The target is a DUF4398 domain-containing protein from Marinobacter sp., and the binder is a nanobody, numbered sequentially along its chain rather than by an antibody scheme.

Target: MIKHKSMLYTAGITGIALSIGGCASPGERPDSDLQSAEASLQQAVAADAREYEPVLLNNAQNKVADAKSLIEREKYTEAERLLEQAAVDAQLAGARADTAKARQAVEEINSNIESLRKQMNQDQ

Starting nanobody: QVQLQESGGGLVQAGGSLRLSCAASGSTFTFRYMGWYRQAPGKQRELVAHSKDDGRTFYADSVKGRFTISRDNAKNTVYLQMNSLKPEDTAVYYCNADGKTSSGIYEFYWGQGTQVTVSS

The two are predicted to dock like this:
């Protein structure tokens, strides 16, 4: 009785340990992380990241696609990590796009002022 | 339903040329961007080139001077002329387009991909 129970417990733990390299528990589906990453992508696209940060936007899109593939294979912990990274990449792409748009607007204003200054000086 | 159909892929020797085409159907709007991405075995998908509806273009550093993107907005079609091909250009090439739906959400549409193989 005790030897049989100990053997079952040991066999169960040994069986789990033998599979540690090949089969891990899938964990929980990262649905909220997926929604957050997709929302961050929408915000980045609305900020024109495709124009100003196309490579970083593509990296975020790749991570979401890879994470969806991992979810289908029930590799939820790995998918969650990618989705967290995708959200950060998308937020960065959007923030950099907003900065680039603001810088470009300032450069246009300065160029217009310089053109008017040159025109006024020439009219003298 | 929006569908993107690539054509023009194949096997070519290094130094050769290919021209990819991608026609979009099922859209009621002009796409803001159309472009090309590629994915080599064991690599992440990377942006190759895109064309905005106002004529502005982007090229990855690895293809500048060798590849030329163009588009025909009336046909919702984008082209990629690939010259001076290298073995490193071997990949599946995906057409992509994006646009704003009537609900105000941006959607990305992908083709199924076309294989380009450049032999040395």
């Amino acid at each position: 009785m005790i030897k049989h129970k100990s053997m079952l417990y040991t066999a169960g733990i040994t069986g789990i340990a033998l599979s540690i390299g090949g089969c891990a528990s899938p964990g929980e589906r990262p649905d909220s992380d997926l929604q957050s990453a997709e929302a961050s992508l929408q915000q980045a696209v609305a900020a024109d990241a495709r124009e100003y940060e196309p490579v970083l936007l593509n990296n975020a899109q790749n991570k979401v696609a890879d994470a969806k593939s991992l979810i289908e294979r029930e590799k939820y912990t790995e998918a969650e990590r990618l989705l967290e990274q995708a959200a950060v990449d998308a937020q960065l792409a959007g923030a950099r796009a907003d900065t680039a748009k603001a810088r470009q607007a300032v450069e246009e204003i300065n160029s217009n002022i310089e053109s008017l200054r040159k025109q006024m000086n020439q009219d003298q | 339903q929006v569908q993107l159909q690539e054509s023009g892929g194949g096997l070519v020797q290094a130094g050769g040329s290919l021209r990819l085409s991608c026609a979009a159907s099922g859209s009621t709007f002009t796409f803001r961007y159309m472009g090309w991405y590629r994915q080599a075995p064991g690599k992440q998908r990377e942006l190759v080139a895109h064309s905005k509806d106002d004529g502005r273009t982007f090229y990855a550093d690895s293809v500048k001077g060798r590849f030329t993107i163009s588009r025909d907005n009336a046909k919702n079609t984008v082209y990629l002329q690939m010259n001076s091909l290298k073995p490193e250009d071997t990949a599946v090439y995906y057409c992509n387009a994006d646009g704003k739906t009537s609900s105000g959400i941006y959607e990305f549409y992908w083709g199924q991909g076309t294989q380009v193989t450049v032999s040395s």

The site is mostly helical. The target presents nonpolar surface at Val45, Ala46, Pro54 and Val55, a charged cluster of Asp48, Arg50 and Glu51, and a polar stretch of Asn58, Gln61, Asn62 and Asp66. All structures and outcomes here are computed, not measured, so real binding may differ.

## Round 1: positions 56, 58 and 106

The binder edits are arginine 56 to leucine, phenylalanine 58 to glutamine and tyrosine 106 to glutamate. Arg56 forms a salt bridge with target Glu51, Phe58 rests on target Pro54, and Tyr106 covers target Val45 and Ala46, with a backbone hydrogen bond to target Gln42.

Together they seem to hurt predicted binding badly. No reliable pose emerges. Two nonpolar contacts now face polar replacements, a plausible cost, but the edits cannot be separated.

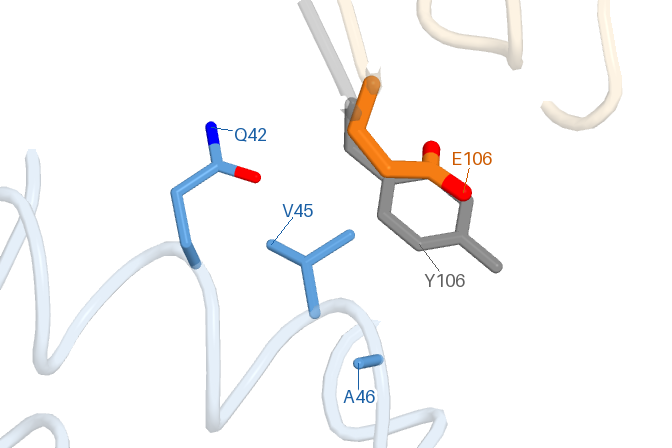
Tyrosine 106 to glutamate, overlaid on the earlier pose, with the old side chain gray, the new one orange and target Gln42, Val45 and Ala46 blue. Dashes in these pictures mark polar contacts in a single prediction; the text counts only contacts that most of the models share.

## Round 2: position 50

Histidine 50 to tyrosine changes a CDR2 residue lying against target Arg50 and Pro54.

In the modelled complex, this variant binds far less favorably than the running best, still the starting design. It cannot be placed with confidence, perhaps because the larger ring has too little room.

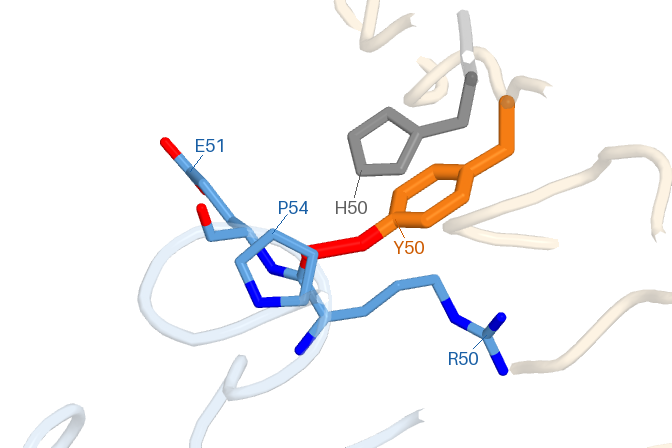
Histidine 50 to tyrosine, with target Arg50, Glu51 and Pro54.

## Round 3: position 58

Phenylalanine 58 to arginine replaces the CDR2 ring on target Pro54.

The edit yields a looser predicted binder, and its pose is uncertain. Aromatic rings sit well against proline, and a flexible, charged chain is probably a poor substitute.

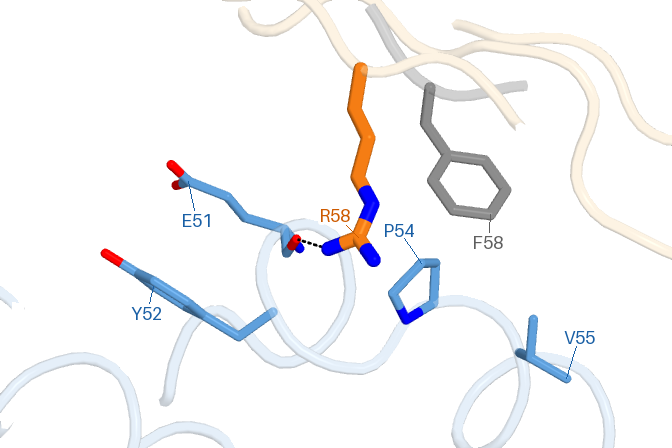
Phenylalanine 58 to arginine, with target Glu51, Tyr52, Pro54 and Val55.

## Round 4: positions 33, 96 and 106

Here we have tyrosine 33 to methionine, asparagine 96 to serine and tyrosine 106 to tryptophan. In CDR1, Tyr33 lies along target Arg50 and Glu51. In CDR3, Asn96 hydrogen-bonds to target Arg50, and Tyr106 covers target Val45 and Ala46.

The combination looks very damaging to predicted binding. Without a dependable pose the cause is open, though serine may be too short to reach target Arg50.

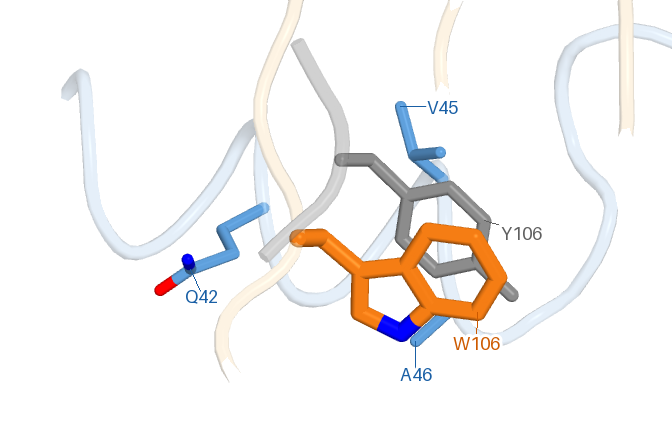
Tyrosine 106 to tryptophan, with target Gln42, Val45 and Ala46.

## Round 5: positions 34, 106 and 108

The edits are methionine 34 to aspartate, tyrosine 106 to serine and phenylalanine 108 to tryptophan. Met34 in CDR1 only grazes target Arg50, Tyr106 covers target Val45 and Ala46, and Phe108 in CDR3 meets target Val45 and Gln61.

The variant is computed to bind less favorably than the running best. The pose shifts: Trp108 leans on target Arg50, while Asp34 and Ser106 make no lasting contact. Uncovering the nonpolar patch may cost something, as may a charge at position 34, which usually faces the nanobody's core.

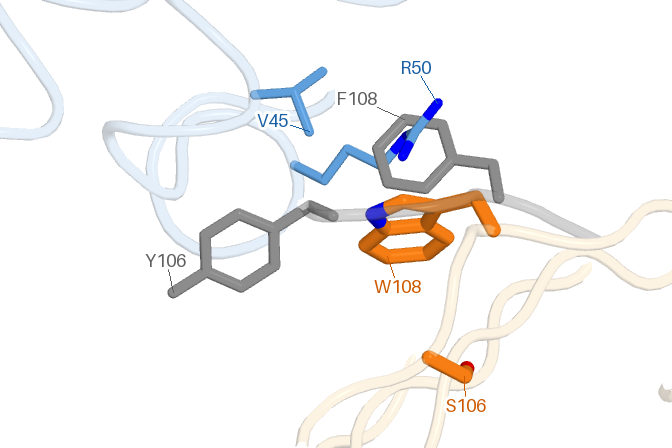
Phenylalanine 108 to tryptophan and tyrosine 106 to serine near target Val45 and Arg50, with the old binder overlaid on the new pose.

## Round 6: position 106

Tyrosine 106 to valine, alone, replaces the ring over target Val45 and Ala46.

This yields a tighter predicted binder, which becomes the running best. Val106 touches target Val45 but gives up target Ala46 and Gln42. In the framework, Gln44 settles against target Asn62 as Arg45 loses a hydrogen bond to it. A wholly nonpolar side chain may suit the patch, though the contacts do not really explain the gain.

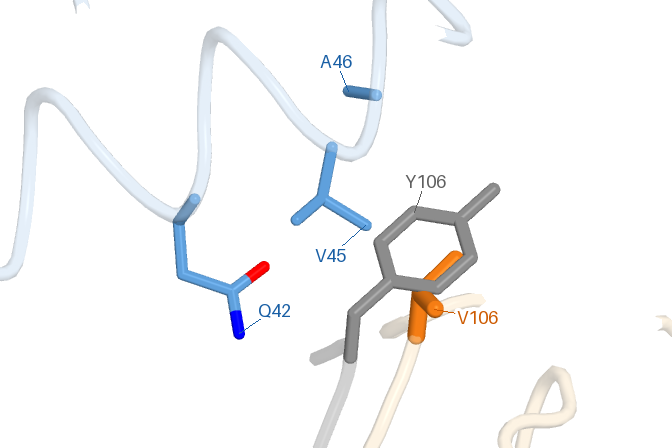
Tyrosine 106 to valine, with target Gln42, Val45 and Ala46.

## Round 7: positions 56 and 98

Arginine 56 to methionine comes with aspartate 98 to lysine. Arg56 in CDR2 pairs with target Glu51, and Asp98 in CDR3 with target Arg50.

These edits seem to hurt predicted binding severely, leaving no trustworthy pose. I suspect repulsion between Lys98 and target Arg50, although that edit is not isolated.

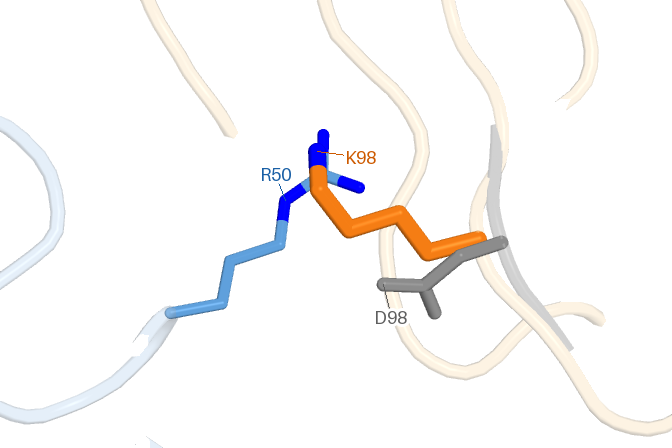
Aspartate 98 to lysine beside target Arg50, overlaid on the earlier pose.

## Round 8: position 33

Tyrosine 33 to arginine changes the ring lying along target Arg50 and Glu51.

In the modelled complex, the variant binds far less favorably than the running best and has no clear placement. Arginine could in principle pair with target Glu51, but it probably brings positive charge too close to target Arg50.

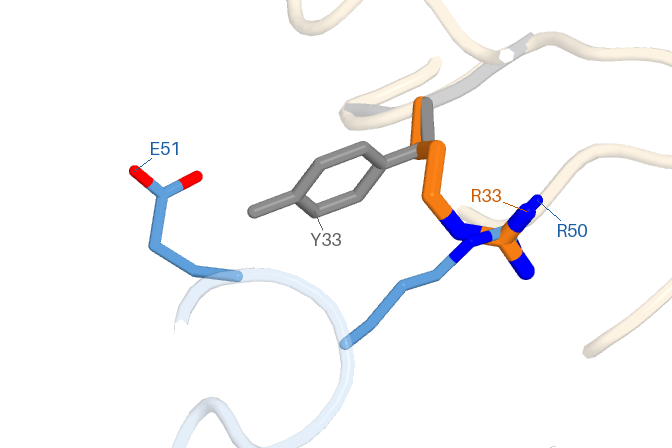
Tyrosine 33 to arginine beside target Arg50 and Glu51, overlaid on the earlier pose.

## Round 9: positions 33 and 108

Next come tyrosine 33 to phenylalanine and phenylalanine 108 to leucine. Tyr33 contacts target Arg50 and Glu51, and Phe108 now rests on target Val45 and Arg50.

The pair yields a looser binder in the prediction. Phe33 keeps both contacts, whereas Leu108 merely brushes target Val45, Arg50 and Gln61. That suggests packing lost at 108 with nothing in return, though the missing hydroxyl at 33 could also matter.

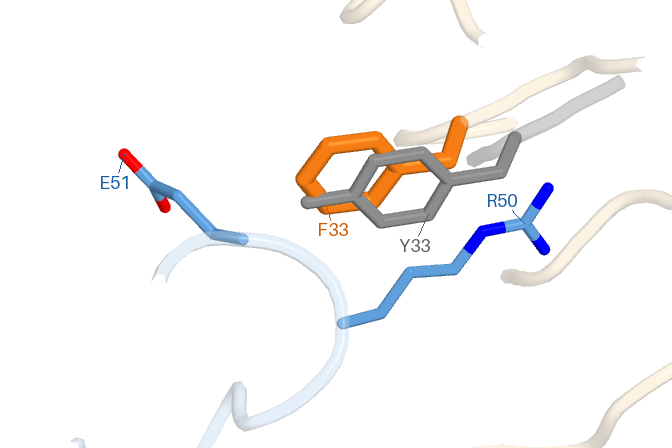
Tyrosine 33 to phenylalanine, with target Arg50 and Glu51.

## Round 10: positions 99 and 106

Both edits are in CDR3: glycine 99 to tyrosine and valine 106 to phenylalanine. Gly99 has no persistent target contact, and Val106 touches target Val45.

They seem to help predicted binding, and both are carried forward. Phe106 spreads over target Gln42, Val45 and Ala46 and restores the backbone hydrogen bond to Gln42, while Tyr99 finds no regular partner. Binder Tyr37 and Arg45 gain hydrogen bonds to target Arg50 and Asn62 respectively, and Arg32 loses its bridge to target Asp48. Broader nonpolar coverage is a likely reason, but Tyr99 might also shape the loop.

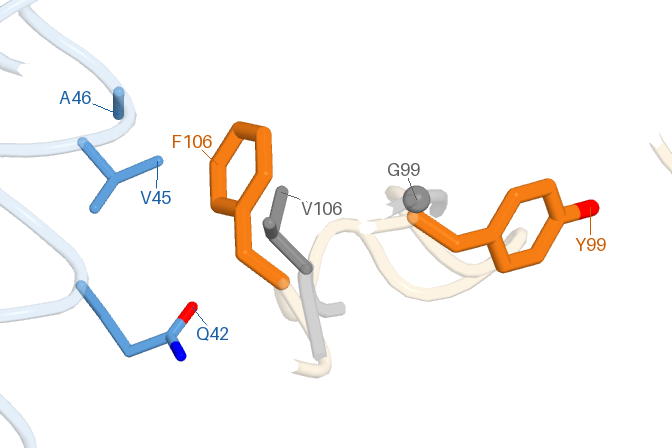
Valine 106 to phenylalanine and glycine 99 to tyrosine, with target Gln42, Val45 and Ala46 and the old binder overlaid on the new pose.

## Round 11: positions 33 and 96

Tyrosine 33 to asparagine accompanies asparagine 96 to serine. Tyr33 flanks target Arg50 and Glu51, and Asn96 hydrogen-bonds to that arginine.

The variant is computed to bind much less favorably than the running best, with its pose unresolved. Ser96 also appeared in round 4, which makes it suspect, but position 33 changed both times.

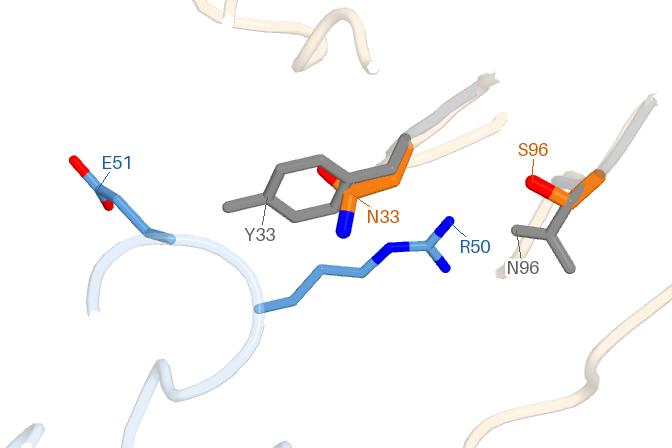
Tyrosine 33 to asparagine and asparagine 96 to serine near target Arg50 and Glu51, overlaid on the earlier pose.

## Round 12: positions 33, 56 and 108

The edits are tyrosine 33 to leucine, arginine 56 to lysine and phenylalanine 108 to aspartate. Tyr33 lies along target Arg50 and Glu51, Arg56 bridges to that glutamate, and Phe108 contacts target Val45.

Together they yield a tighter predicted binder, and all three enter the running best. In a shifted pose, Asp108 forms a salt bridge with target Arg50, Leu33 keeps the tyrosine's contacts, and Lys56 only skims target Glu51 and Gln104. Binder Arg32 now bridges target Asp48 and Glu51, and Arg45 trades a hydrogen bond from target Asn62 to Gln61. Binder Tyr37 and His50 let go of target Arg50. Better charge pairing probably outweighs the losses, though no single edit can take the credit.

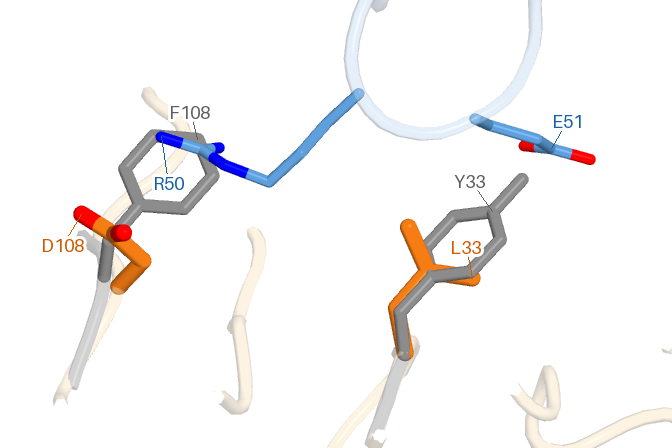
Tyrosine 33 to leucine and phenylalanine 108 to aspartate near target Arg50 and Glu51, with the old binder overlaid on the new pose.

## Round 13: positions 32 and 52

Arginine 32 to glutamate is paired with lysine 52 to arginine. Arg32 in CDR1 bridges target Asp48 and Glu51, and Lys52 in CDR2 pairs with the same glutamate.

Predicted binding seems to suffer greatly, and no convincing pose remains. Glu32 would face two target acids, so repulsion is likely; the effect of Arg52 alone is unknown.

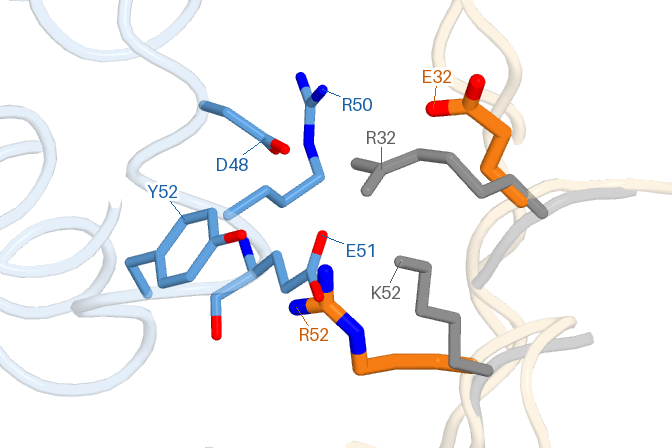
Lysine 52 to arginine and arginine 32 to glutamate near target Asp48, Arg50, Glu51 and Tyr52, overlaid on the earlier pose.

## Round 14: position 58

Phenylalanine 58 to tryptophan enlarges a ring that now sits on target Val55.

In the modelled complex, the variant binds about as favorably as the running best, so Phe58 stays. Trp58 touches the same valine, and its extra surface apparently adds little.

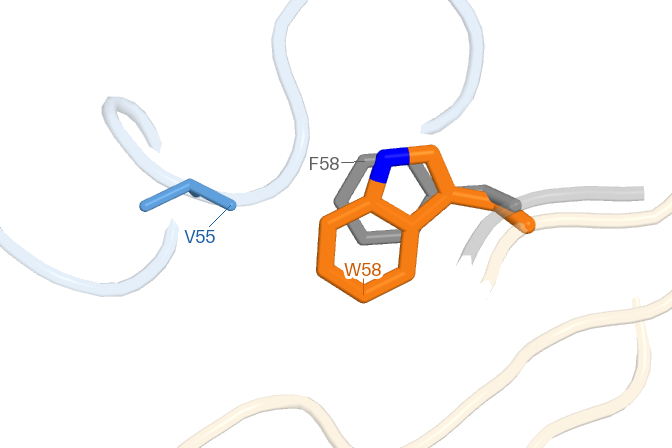
Phenylalanine 58 to tryptophan, with target Val55.

## Round 15: position 32

Arginine 32 to tyrosine replaces the salt-bridge partner of target Asp48 and Glu51.

The edit yields a looser predicted binder. Tyr32 lies against target Glu51 and hydrogen-bonds to it, but binder Lys52 loses its bridge there. Binder Lys100 picks up target Asp48, apparently too little to replace the lost charge pairs.

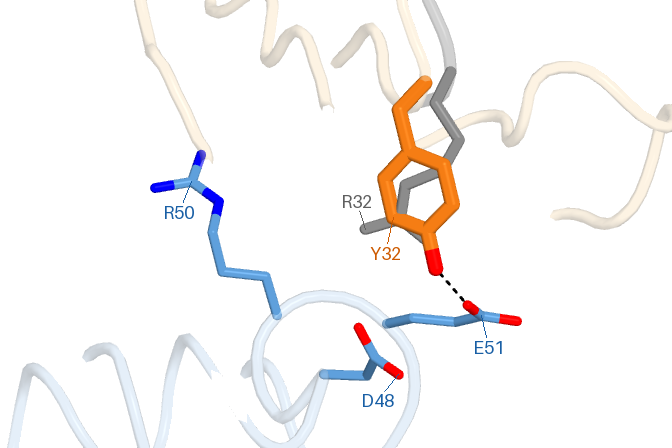
Arginine 32 to tyrosine, with target Asp48, Arg50 and Glu51.

## The resulting design

The overall best is the round 12 design, carrying Leu33, Lys56, Tyr99, Phe106 and Asp108. It is predicted to bind far better than the start, with a confidently modelled interface.

Final nanobody: QVQLQESGGGLVQAGGSLRLSCAASGSTFTFRLMGWYRQAPGKQRELVAHSKDDGKTFYADSVKGRFTISRDNAKNTVYLQMNSLKPEDTAVYYCNADYKTSSGIFEDYWGQGTQVTVSS

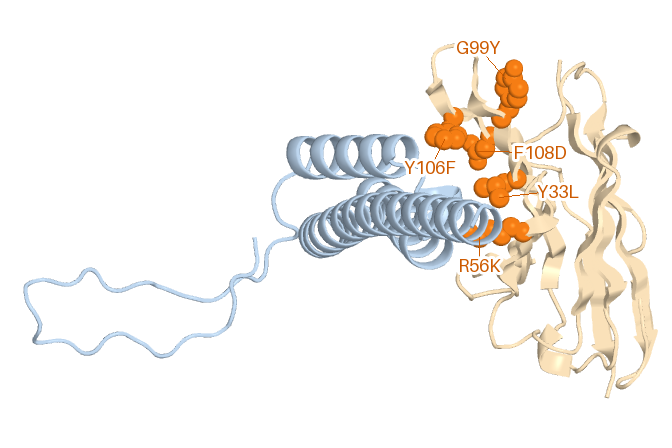
The whole final complex, with the target pale blue, the binder pale orange and side chains that differ from the start as orange spheres.

The predictions favor a binder that matches the target's charged cluster: acids at binder positions 98 and 108 for target Arg50, Arg32 for target Asp48 and Glu51, and Lys52 for that same glutamate. Position 33 seems to want an uncharged packing residue, such as leucine or tyrosine, while the salt bridge from 56 appears dispensable in the final pose.

Around this center, they favor a nonpolar residue at 106 over target Val45, an aromatic at 58 by target Pro54 and Val55, and histidine over tyrosine at 50. Framework Leu47 covers target Pro54, and Tyr37, Gln44 and Arg45 hold the polar stretch, though none was edited. They argue against arginine at 33 or 58 and tyrosine at 32. With less certainty, since those edits came in groups, they also discourage reversing the charge at 32 or 98, shortening Asn96, and putting serine or glutamate at 106.